Nanobody mutations against a HEPN domain-containing protein

The target was a HEPN domain-containing protein from Candidatus Gottesmanbacteria bacterium.

Target sequence: MNTYIALSSLAMDLDRVSIGLYRKSYKMADRFAEEALKRRREIDGKKVKPYIVKLLGDMERSLKSADNDRKAEDTLMYSTLFQNAALAIK

Starting nanobody, numbered sequentially along the chain: QVQLQESGGGLVQPGGSLRLSCTASESLYNILIMGWYRQISGKERELVARIGAKSGSTDYSDSVKGRFTITRDNTKNTVYLQMNSLKRGDTAVYYCNAQLVSGYGVVDIWGQGTQVTVSS

Structure prediction before any mutation:
Amino acid sequence: MNTYIALSSLAMDLDRVSIGLYRKSYKMADRFAEEALKRRREIDGKKVKPYIVKLLGDMERSLKSADNDRKAEDTLMYSTLFQNAALAIK
Amino acid sequence: QVQLQESGGGLVQPGGSLRLSCTASESLYNILIMGWYRQISGKERELVARIGAKSGSTDYSDSVKGRFTITRDNTKNTVYLQMNSLKRGDTAVYYCNAQLVSGYGVVDIWGQGTQVTVSS
């Protein structure tokens, strides 16, 4: 998987988690959280800056949280950061 | 429609401090995230700091961690960026941003920007 494509796909999945949680569409949020974790596994940590590796771990922990309001906000924050990281290596 | 007004920019010496303010024209209840981006001349706009509307969770770029602090006052529909230990590399136009859910999408609202210049 191209790292740009993997990061961009992850960002898109996290947008969907955020929207799903905000709208209380929890099946949607769960589906895209599963997709986000799949995309995470496709990212080689050696091809991104160290701060991105840390953010990937923080994102994974956030997806396990039961605090849906915080999770909705945090996943949107991570989505933006991963999209910016994708554009930086494009 | 939400409109954002920034203030607090200006000229400051290296090591100095500034406090930016961004006021939304409406209640922040439908906004998920507010924050600050900056554009250094000749570069793309980059994240500086963001704060979650309900959780208060914050996120900072590595270049400003420990020096900048974002806070929010929901009673005034305002977010603040306290910028300490300013460096010449912080010279940029700083933009307030709000992200809100509209239908099944996320919408970005931007302010006009405020100039921060760090120079002796």
């Amino acid at each position: 998987m191209n790292t740009y494509i993997a990061l961009s796909s992850l960002a898109m999945d996290l947008d969907r988690v955020s929207i799903g949680l905000y709208r209380k569409s929890y099946k949607m949020a769960d589906r895209f959280a599963e997709e986000a974790l799949k995309r995470r596994r496709e990212i080689d940590g050696k091809k991104v800056k160290p701060y991105i590796v840390k953010l990937l771990g923080d994102m994974e922990r956030s997806l396990k949280s039961a605090d849906n309001d915080r999770k909705a906000e945090d996943t949107l924050m991570y989505s933006t950061l991963f999209q910016n990281a994708a554009l930086a290596i494009k | 429609q939400v409109q954002l007004q920034e203030s607090g920019g200006g000229l400051v010496q290296p090591g100095g401090s500034l406090r930016l303010s961004c006021t939304a024209s409406e209640s922040l209840y439908n906004i998920l995230i507010m924050g600050w981006y900056r554009q250094i001349s000749g570069k793309e706009r980059e994240l500086v700091a963001r704060i979650g509307a309900k959780s208060g969770s914050t996120d900072y770029s590595d270049s400003v961690k420990g020096r900048f602090t974002i806070t929010r006052d929901n009673t005034k529909n305002t977010v603040y960026l306290q910028m300490n230990s300013l460096k010449r590399g912080d010279t940029a136009v700083y933009y307030c941003n709000a992200q809100l859910v509209s239908g099944y999408g996320v919408v970005d609202i931007w302010g006009q920007g405020t100039q921060v210049t760090v120079s002796s």

All structures and binding outcomes here were computed, and none was confirmed by experiment.

The first trial paired I33F in CDR1 with G52R in CDR2, and there was reason to expect weaker binding. I33 had rested against target L76 and M77, while G52 grazed target E73 and M77. The variant could not be placed reliably. Either larger side chain may have crowded that helix, and the starting sequence remained the working design.

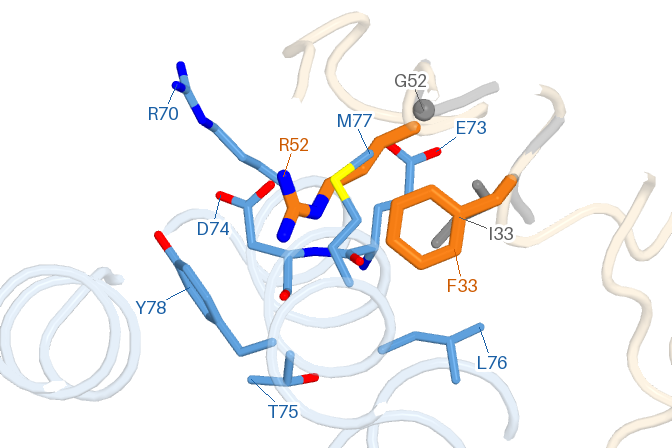
G52R and I33F are overlaid on the earlier pose near target E73, L76 and M77, with old side chains gray, new ones orange and target residues blue. Dashes in these pictures mark polar contacts in a single prediction; some don't hold up in repeat predictions, and the text doesn't count them.

Predicted binding after D108N, in CDR3, was about the same. The aspartate had no stable partner, and the asparagine only brushed target T80, although binder V101 gained contact with target I19. The charge at this peripheral position seemed to matter little, and the mutation was not kept.

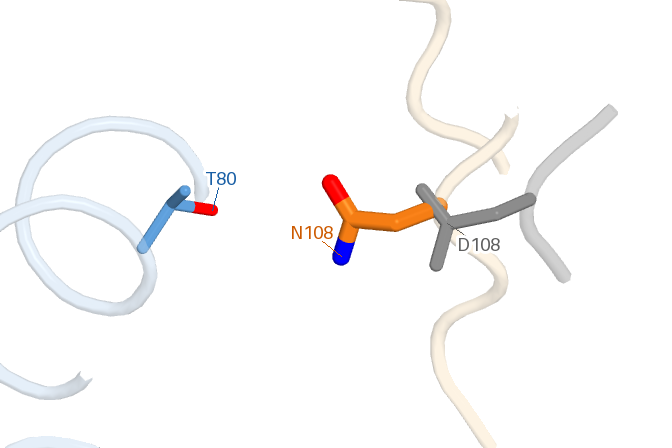
D108N is shown beside target T80.

Together, S55D in CDR2 and Y104N in CDR3 decreased the binder's predicted affinity. S55 had lain against target R70 and hydrogen-bonded to target E73 through both backbone and side chain, while Y104 leaned on target R23. No dependable pose emerged. An aspartate could repel E73, and an asparagine would offer R23 less surface than a ring, so either might have been responsible. Both were dropped.

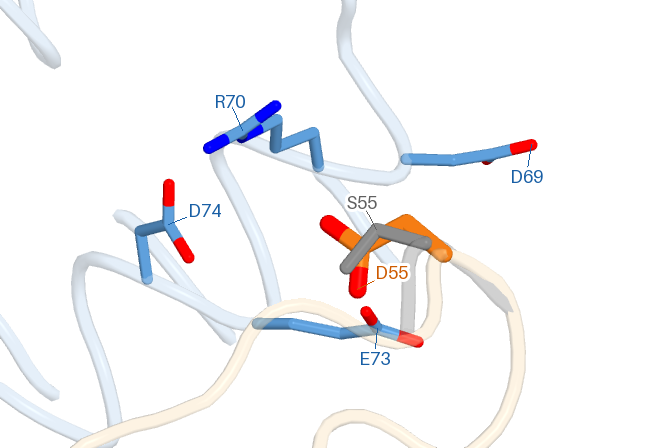
S55D is overlaid on the earlier pose near target D69, R70 and E73.

Modelled engagement of the target waned with I51V and S55F, both in CDR2, and neither was kept. I51 had only skimmed target M77, whereas S55 supplied a hydroxyl to target E73 that phenylalanine lacks. This made position 55 the likelier cause, though the variant's placement was too uncertain to show it.

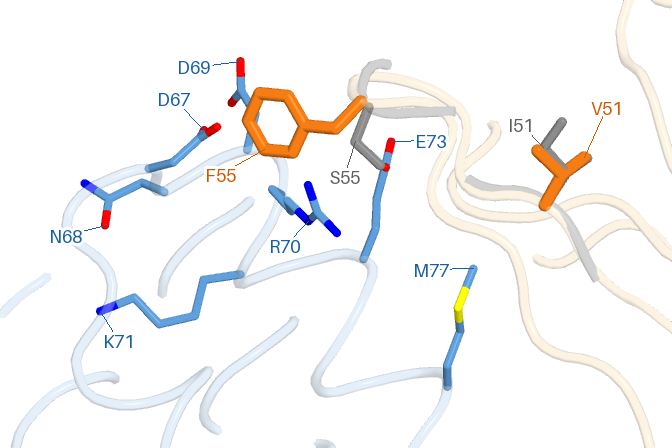
S55F and I51V are overlaid on the earlier pose near target R70, E73 and M77.

G52H, alone in CDR2, was expected to weaken binding and was discarded. The glycine had sat just within reach of target E73 and M77, and the histidine variant found no convincing pose. There was probably too little room for a ring between the loop and the target helix.

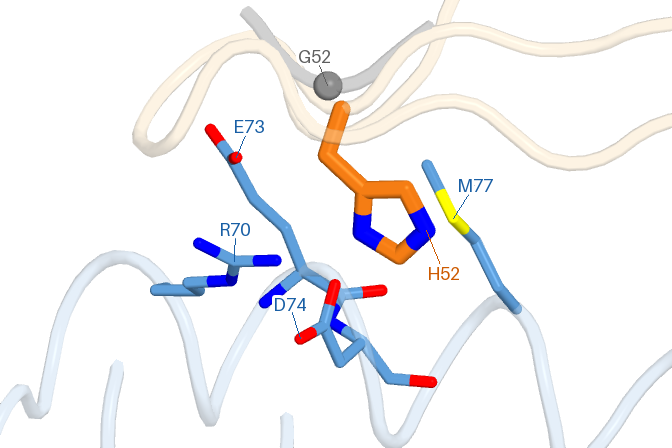
G52H is overlaid on the earlier pose near target E73 and M77.

With S57R in CDR2 and G105S in CDR3, predicted affinity rose. S57 had hydrogen-bonded to target R70. The longer arginine instead formed a salt bridge with target D74 and a hydrogen bond to target Y78, apparently outweighing its closeness to the like charge of R70. Position 105 grazed target I19 before and after, and binder V101 gained packing against target I19 and R23. The contacts pointed to the arginine, but it was not tested alone. Both mutations entered the working design.

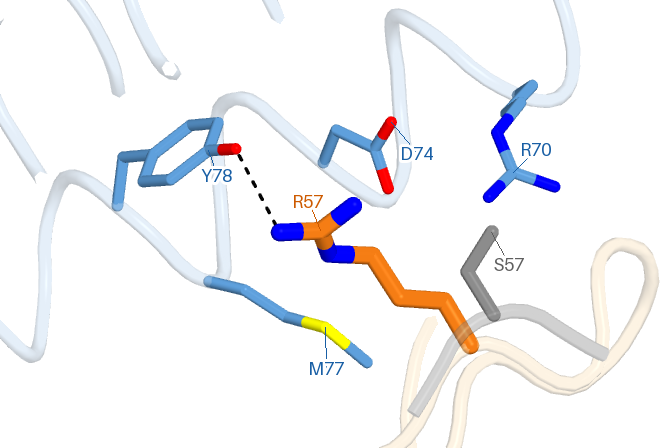
S57R is shown with target R70, D74, M77 and Y78.

There was reason to expect that V106E, in CDR3, made binding weaker. The valine had nestled against target I19 and L76, and with glutamate the complex could not be modelled with confidence. Burying a charge on those hydrophobic residues, near the acidic target D15, was probably costly. Valine stayed.

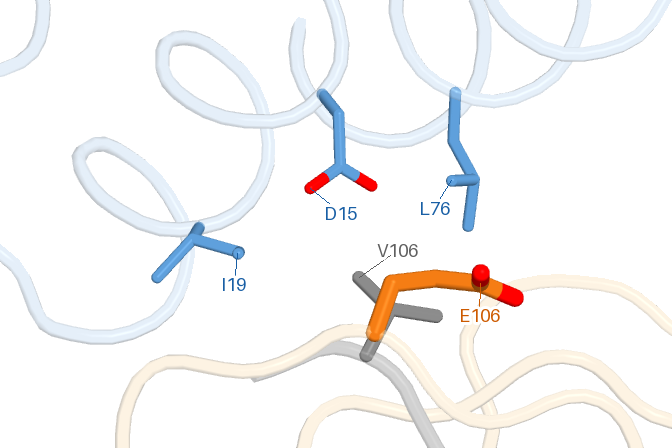
V106E is shown with target D15, I19 and L76.

Computed binding after L32N in CDR1 and S55D in CDR2 was far weaker, and the pair was rejected. L32 had covered target Y22 and L76, a surface poorly suited to a small polar amide, and S55D again put an acid where serine had bonded to target E73. Without a trustworthy pose, both explanations remained inferences.

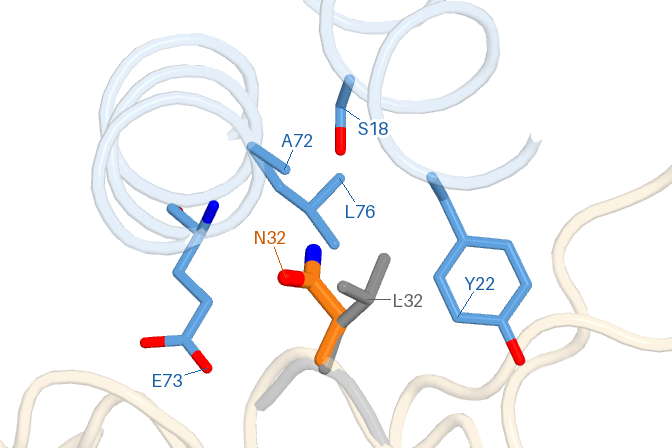
L32N is overlaid on the earlier pose near target Y22, A72 and L76.

Combining I33Y in CDR1 with G56K in CDR2 sharply decreased predicted affinity. I33 had fitted against target L76 and M77, G56 had no lasting contact, and the variant had no reliable placement. The tyrosine may have been too bulky, or the CDR2 turn may have needed glycine's flexibility. Neither mutation was retained.

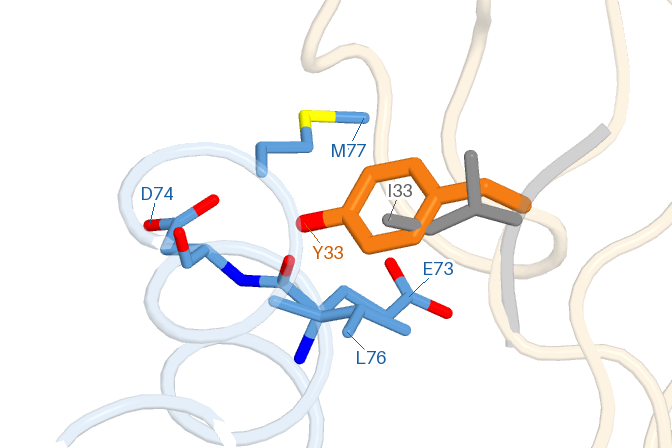
I33Y is overlaid on the earlier pose near target L76 and M77.

For the variant with I51V in CDR2 and Y104P in CDR3, modelled engagement persisted about unchanged. Position 51 lost its faint touch on target M77. The proline gave up the tyrosine's hydrogen bond and packing with target R23 and merely brushed target R16 and I19. The binder shifted: its I33 moved from target M77 to E73, its A53 and K54 lost their backbone bonds to E73, and its Y37 settled onto target T80 and L81. The new packing may have offset the losses, and the working design stayed as it was.

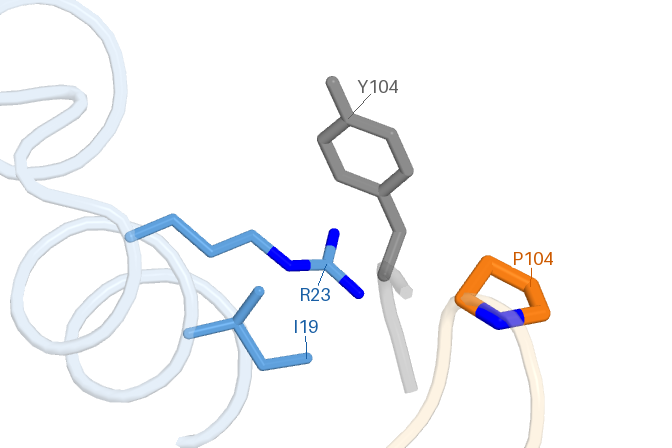
Y104P is shown with target I19 and R23.

I31F in CDR1 together with V106I in CDR3 was expected to improve binding. Neither residue at position 31 held a steady contact. I106 met target I19 and L76 as valine had, and binder L32 gained contact with target A72. The extra carbon may have filled the hydrophobic patch better, though an indirect effect of F31 on CDR1 was also possible. Both were carried forward.

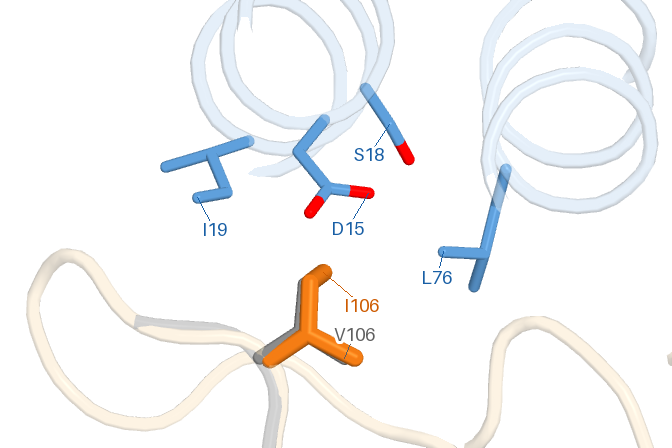
V106I is shown with target D15, S18, I19 and L76.

When the binder carried R50P in CDR2, its predicted affinity rose greatly. Arginine and proline both lay against target M77, so the visible differences were elsewhere. Framework L47 gained packing with target T80 and N84, and binder L32 with target E73. Binder N30 and L32 let go of target Y22, and binder K54 left target D69. Replacing a long, charged side chain with a compact nonpolar ring plausibly let the binder seat more closely along the helix. P50 joined the working design.

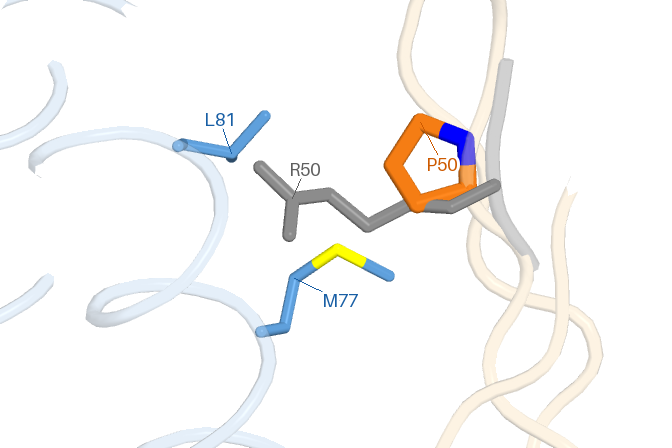
R50P is shown near target M77 and L81, with the old binder overlaid on the new pose.

There was reason to expect that P50E, at the same CDR2 position, made binding far weaker. Proline had pressed against target M77, whereas the glutamate variant gave no credible pose. A carboxylate probably suited the nonpolar surroundings of target M77 and L81 poorly, and proline was retained.

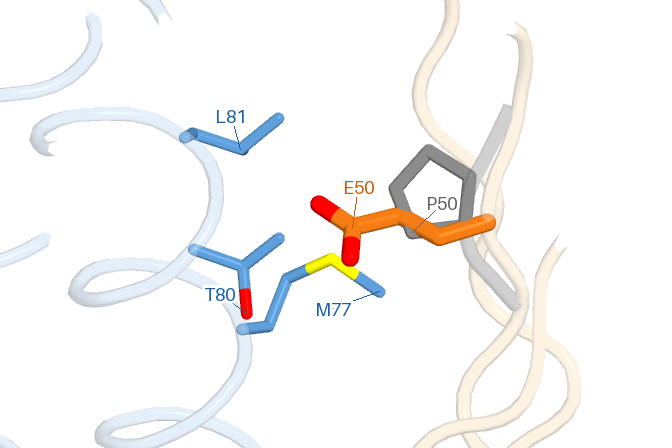
P50E is overlaid on the earlier pose near target M77, T80 and L81.

Predicted binding after P50R in CDR2 and I106M in CDR3 was far weaker. The restored arginine still reached target M77, but the surrounding contacts reverted, including the loss of binder L47's packing with target T80 and N84. Methionine kept target L76 while losing the isoleucine's contacts with target D15 and I19. The earlier R50P result implicated the arginine, leaving the methionine's share unknown. Both were dropped.

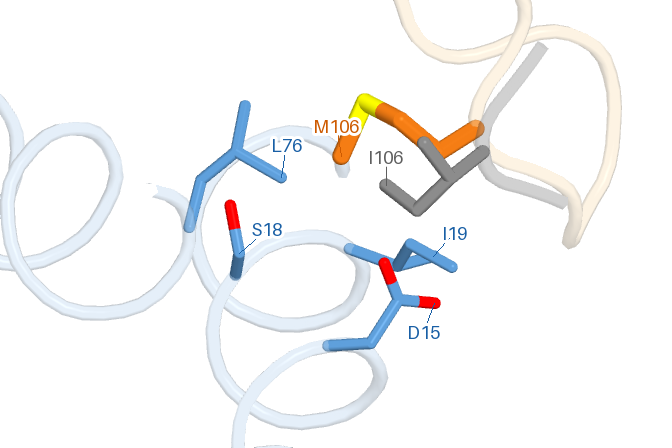
I106M is shown with target D15, I19 and L76.

Within CDR3, V101N greatly decreased the computed affinity and was rejected. Valine had spanned target I19 and Y22, and asparagine held only Y22. Binder L32 swapped target E73 for Y22, binder A53 lost its backbone bond to E73, and binder S55 came away from target R70. A hydrophobic residue at 101 therefore seemed to help position the other loops as well.

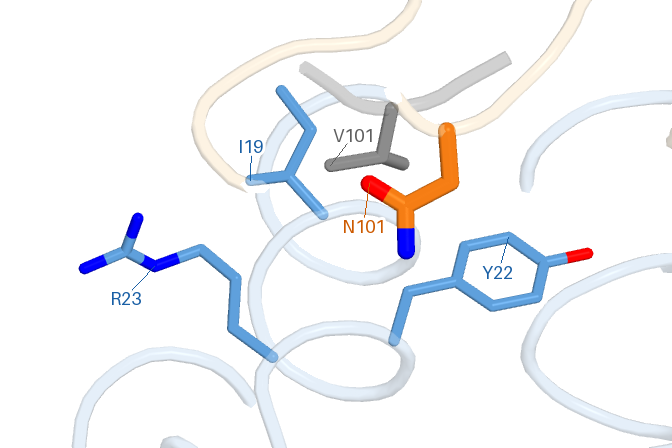
V101N is shown with target I19, Y22 and R23.

Modelled engagement by the G103L variant persisted essentially unchanged. This CDR3 position hydrogen-bonded to target R23 through its backbone with either residue, and the leucine side chain added no contact, which probably explained the indifference. Glycine stayed.

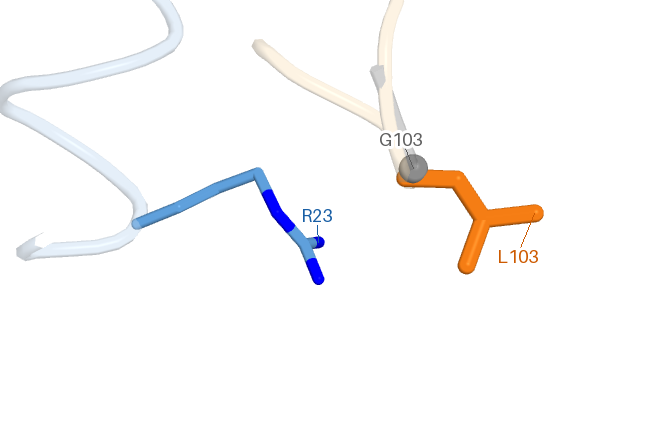
G103L is shown beside target R23.

K54G in CDR2 with I106L in CDR3 was expected to leave binding much as it was. Glycine preserved the lysine's backbone bond to target E73, and leucine matched isoleucine's packing against target D15, I19 and L76. Binder A53 lost its bond to E73, while binder Y104 moved its hydrogen bond from target R23 to S25 and reached target I19. The exchanges appeared to balance, and the pair was not adopted.

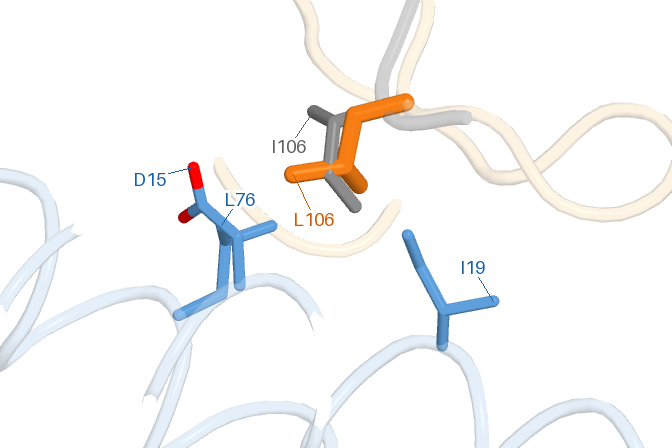
I106L is shown with target D15, I19 and L76.

With I33F in CDR1 and I106F in CDR3, predicted affinity fell steeply. Both isoleucines had touched target L76, with I33 also on target M77 and I106 on target D15 and I19. The variant could not be positioned with confidence and was discarded. Rings may have overfilled sites suited to aliphatic side chains, though the mutations were not separated.

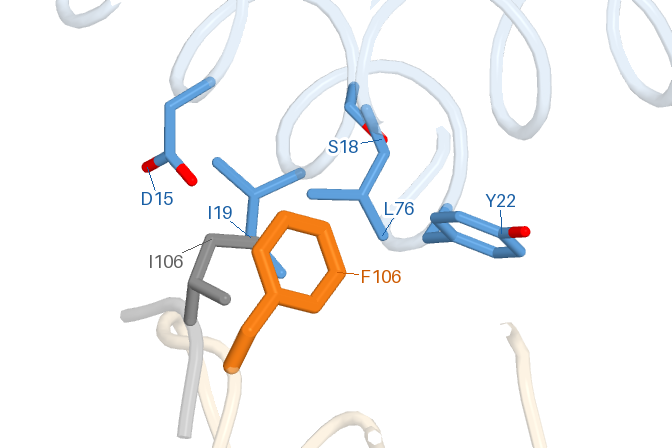
I106F is overlaid on the earlier pose near target D15, I19, Y22 and L76.

Computed binding after I33L in CDR1 and G52A in CDR2 was about the same. Leucine kept target L76 and M77 and added T80, and alanine packed against target E73, which glycine had only grazed. In exchange, binder L32 lost contact with E73 and binder Q99 lost its hydrogen bond to T80. These positions seemed to tolerate modest changes, but neither mutation was kept.

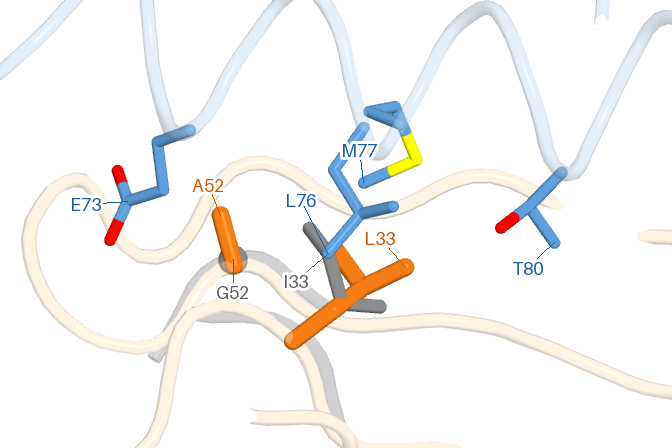
I33L and G52A are shown with target E73, L76, M77 and T80.

The best design overall carried I31F, R50P, S57R, G105S and V106I. It was predicted to bind far better than the starting nanobody, and its interface was modelled with confidence.

Final sequence: QVQLQESGGGLVQPGGSLRLSCTASESLYNFLIMGWYRQISGKERELVAPIGAKSGRTDYSDSVKGRFTITRDNTKNTVYLQMNSLKRGDTAVYYCNAQLVSGYSIVDIWGQGTQVTVSS

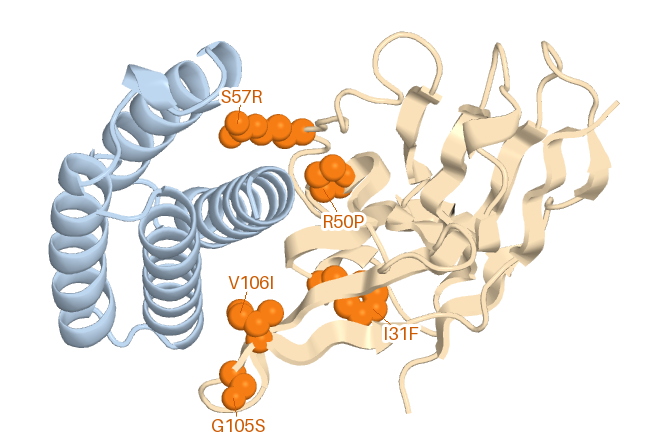
The whole final complex is shown with the target pale blue, the binder pale orange and the side chains that differ from the start as orange spheres.

The predictions favored a binder that covered target I19, Y22, L76 and M77 with medium-sized aliphatic side chains: leucine at binder position 32, valine at 101, and isoleucine or leucine at 33 and 106. The clearest single preference was for proline at 50, over arginine or glutamate, with framework L47 alongside on target T80 and N84.

Around that core, the favored design held target E73 with the backbone of binder residues 53 to 55 and the serine hydroxyl at 55. Binder R57 hydrogen-bonded to target Y78, although its earlier salt bridge was absent from the final model. Binder G103 and Y104 engaged target R23, but both proved replaceable. Further polar links, never probed by mutation, joined binder D59, D62 and Q99 to target Y51, K49 and T80, respectively.

The predictions argued against glutamate at binder position 106, asparagine at 101 and a bulky residue at 52. Aromatic rings at 33 or 106, asparagine at 32, and aspartate or phenylalanine at 55 also looked worth avoiding, although that evidence came only from paired mutations.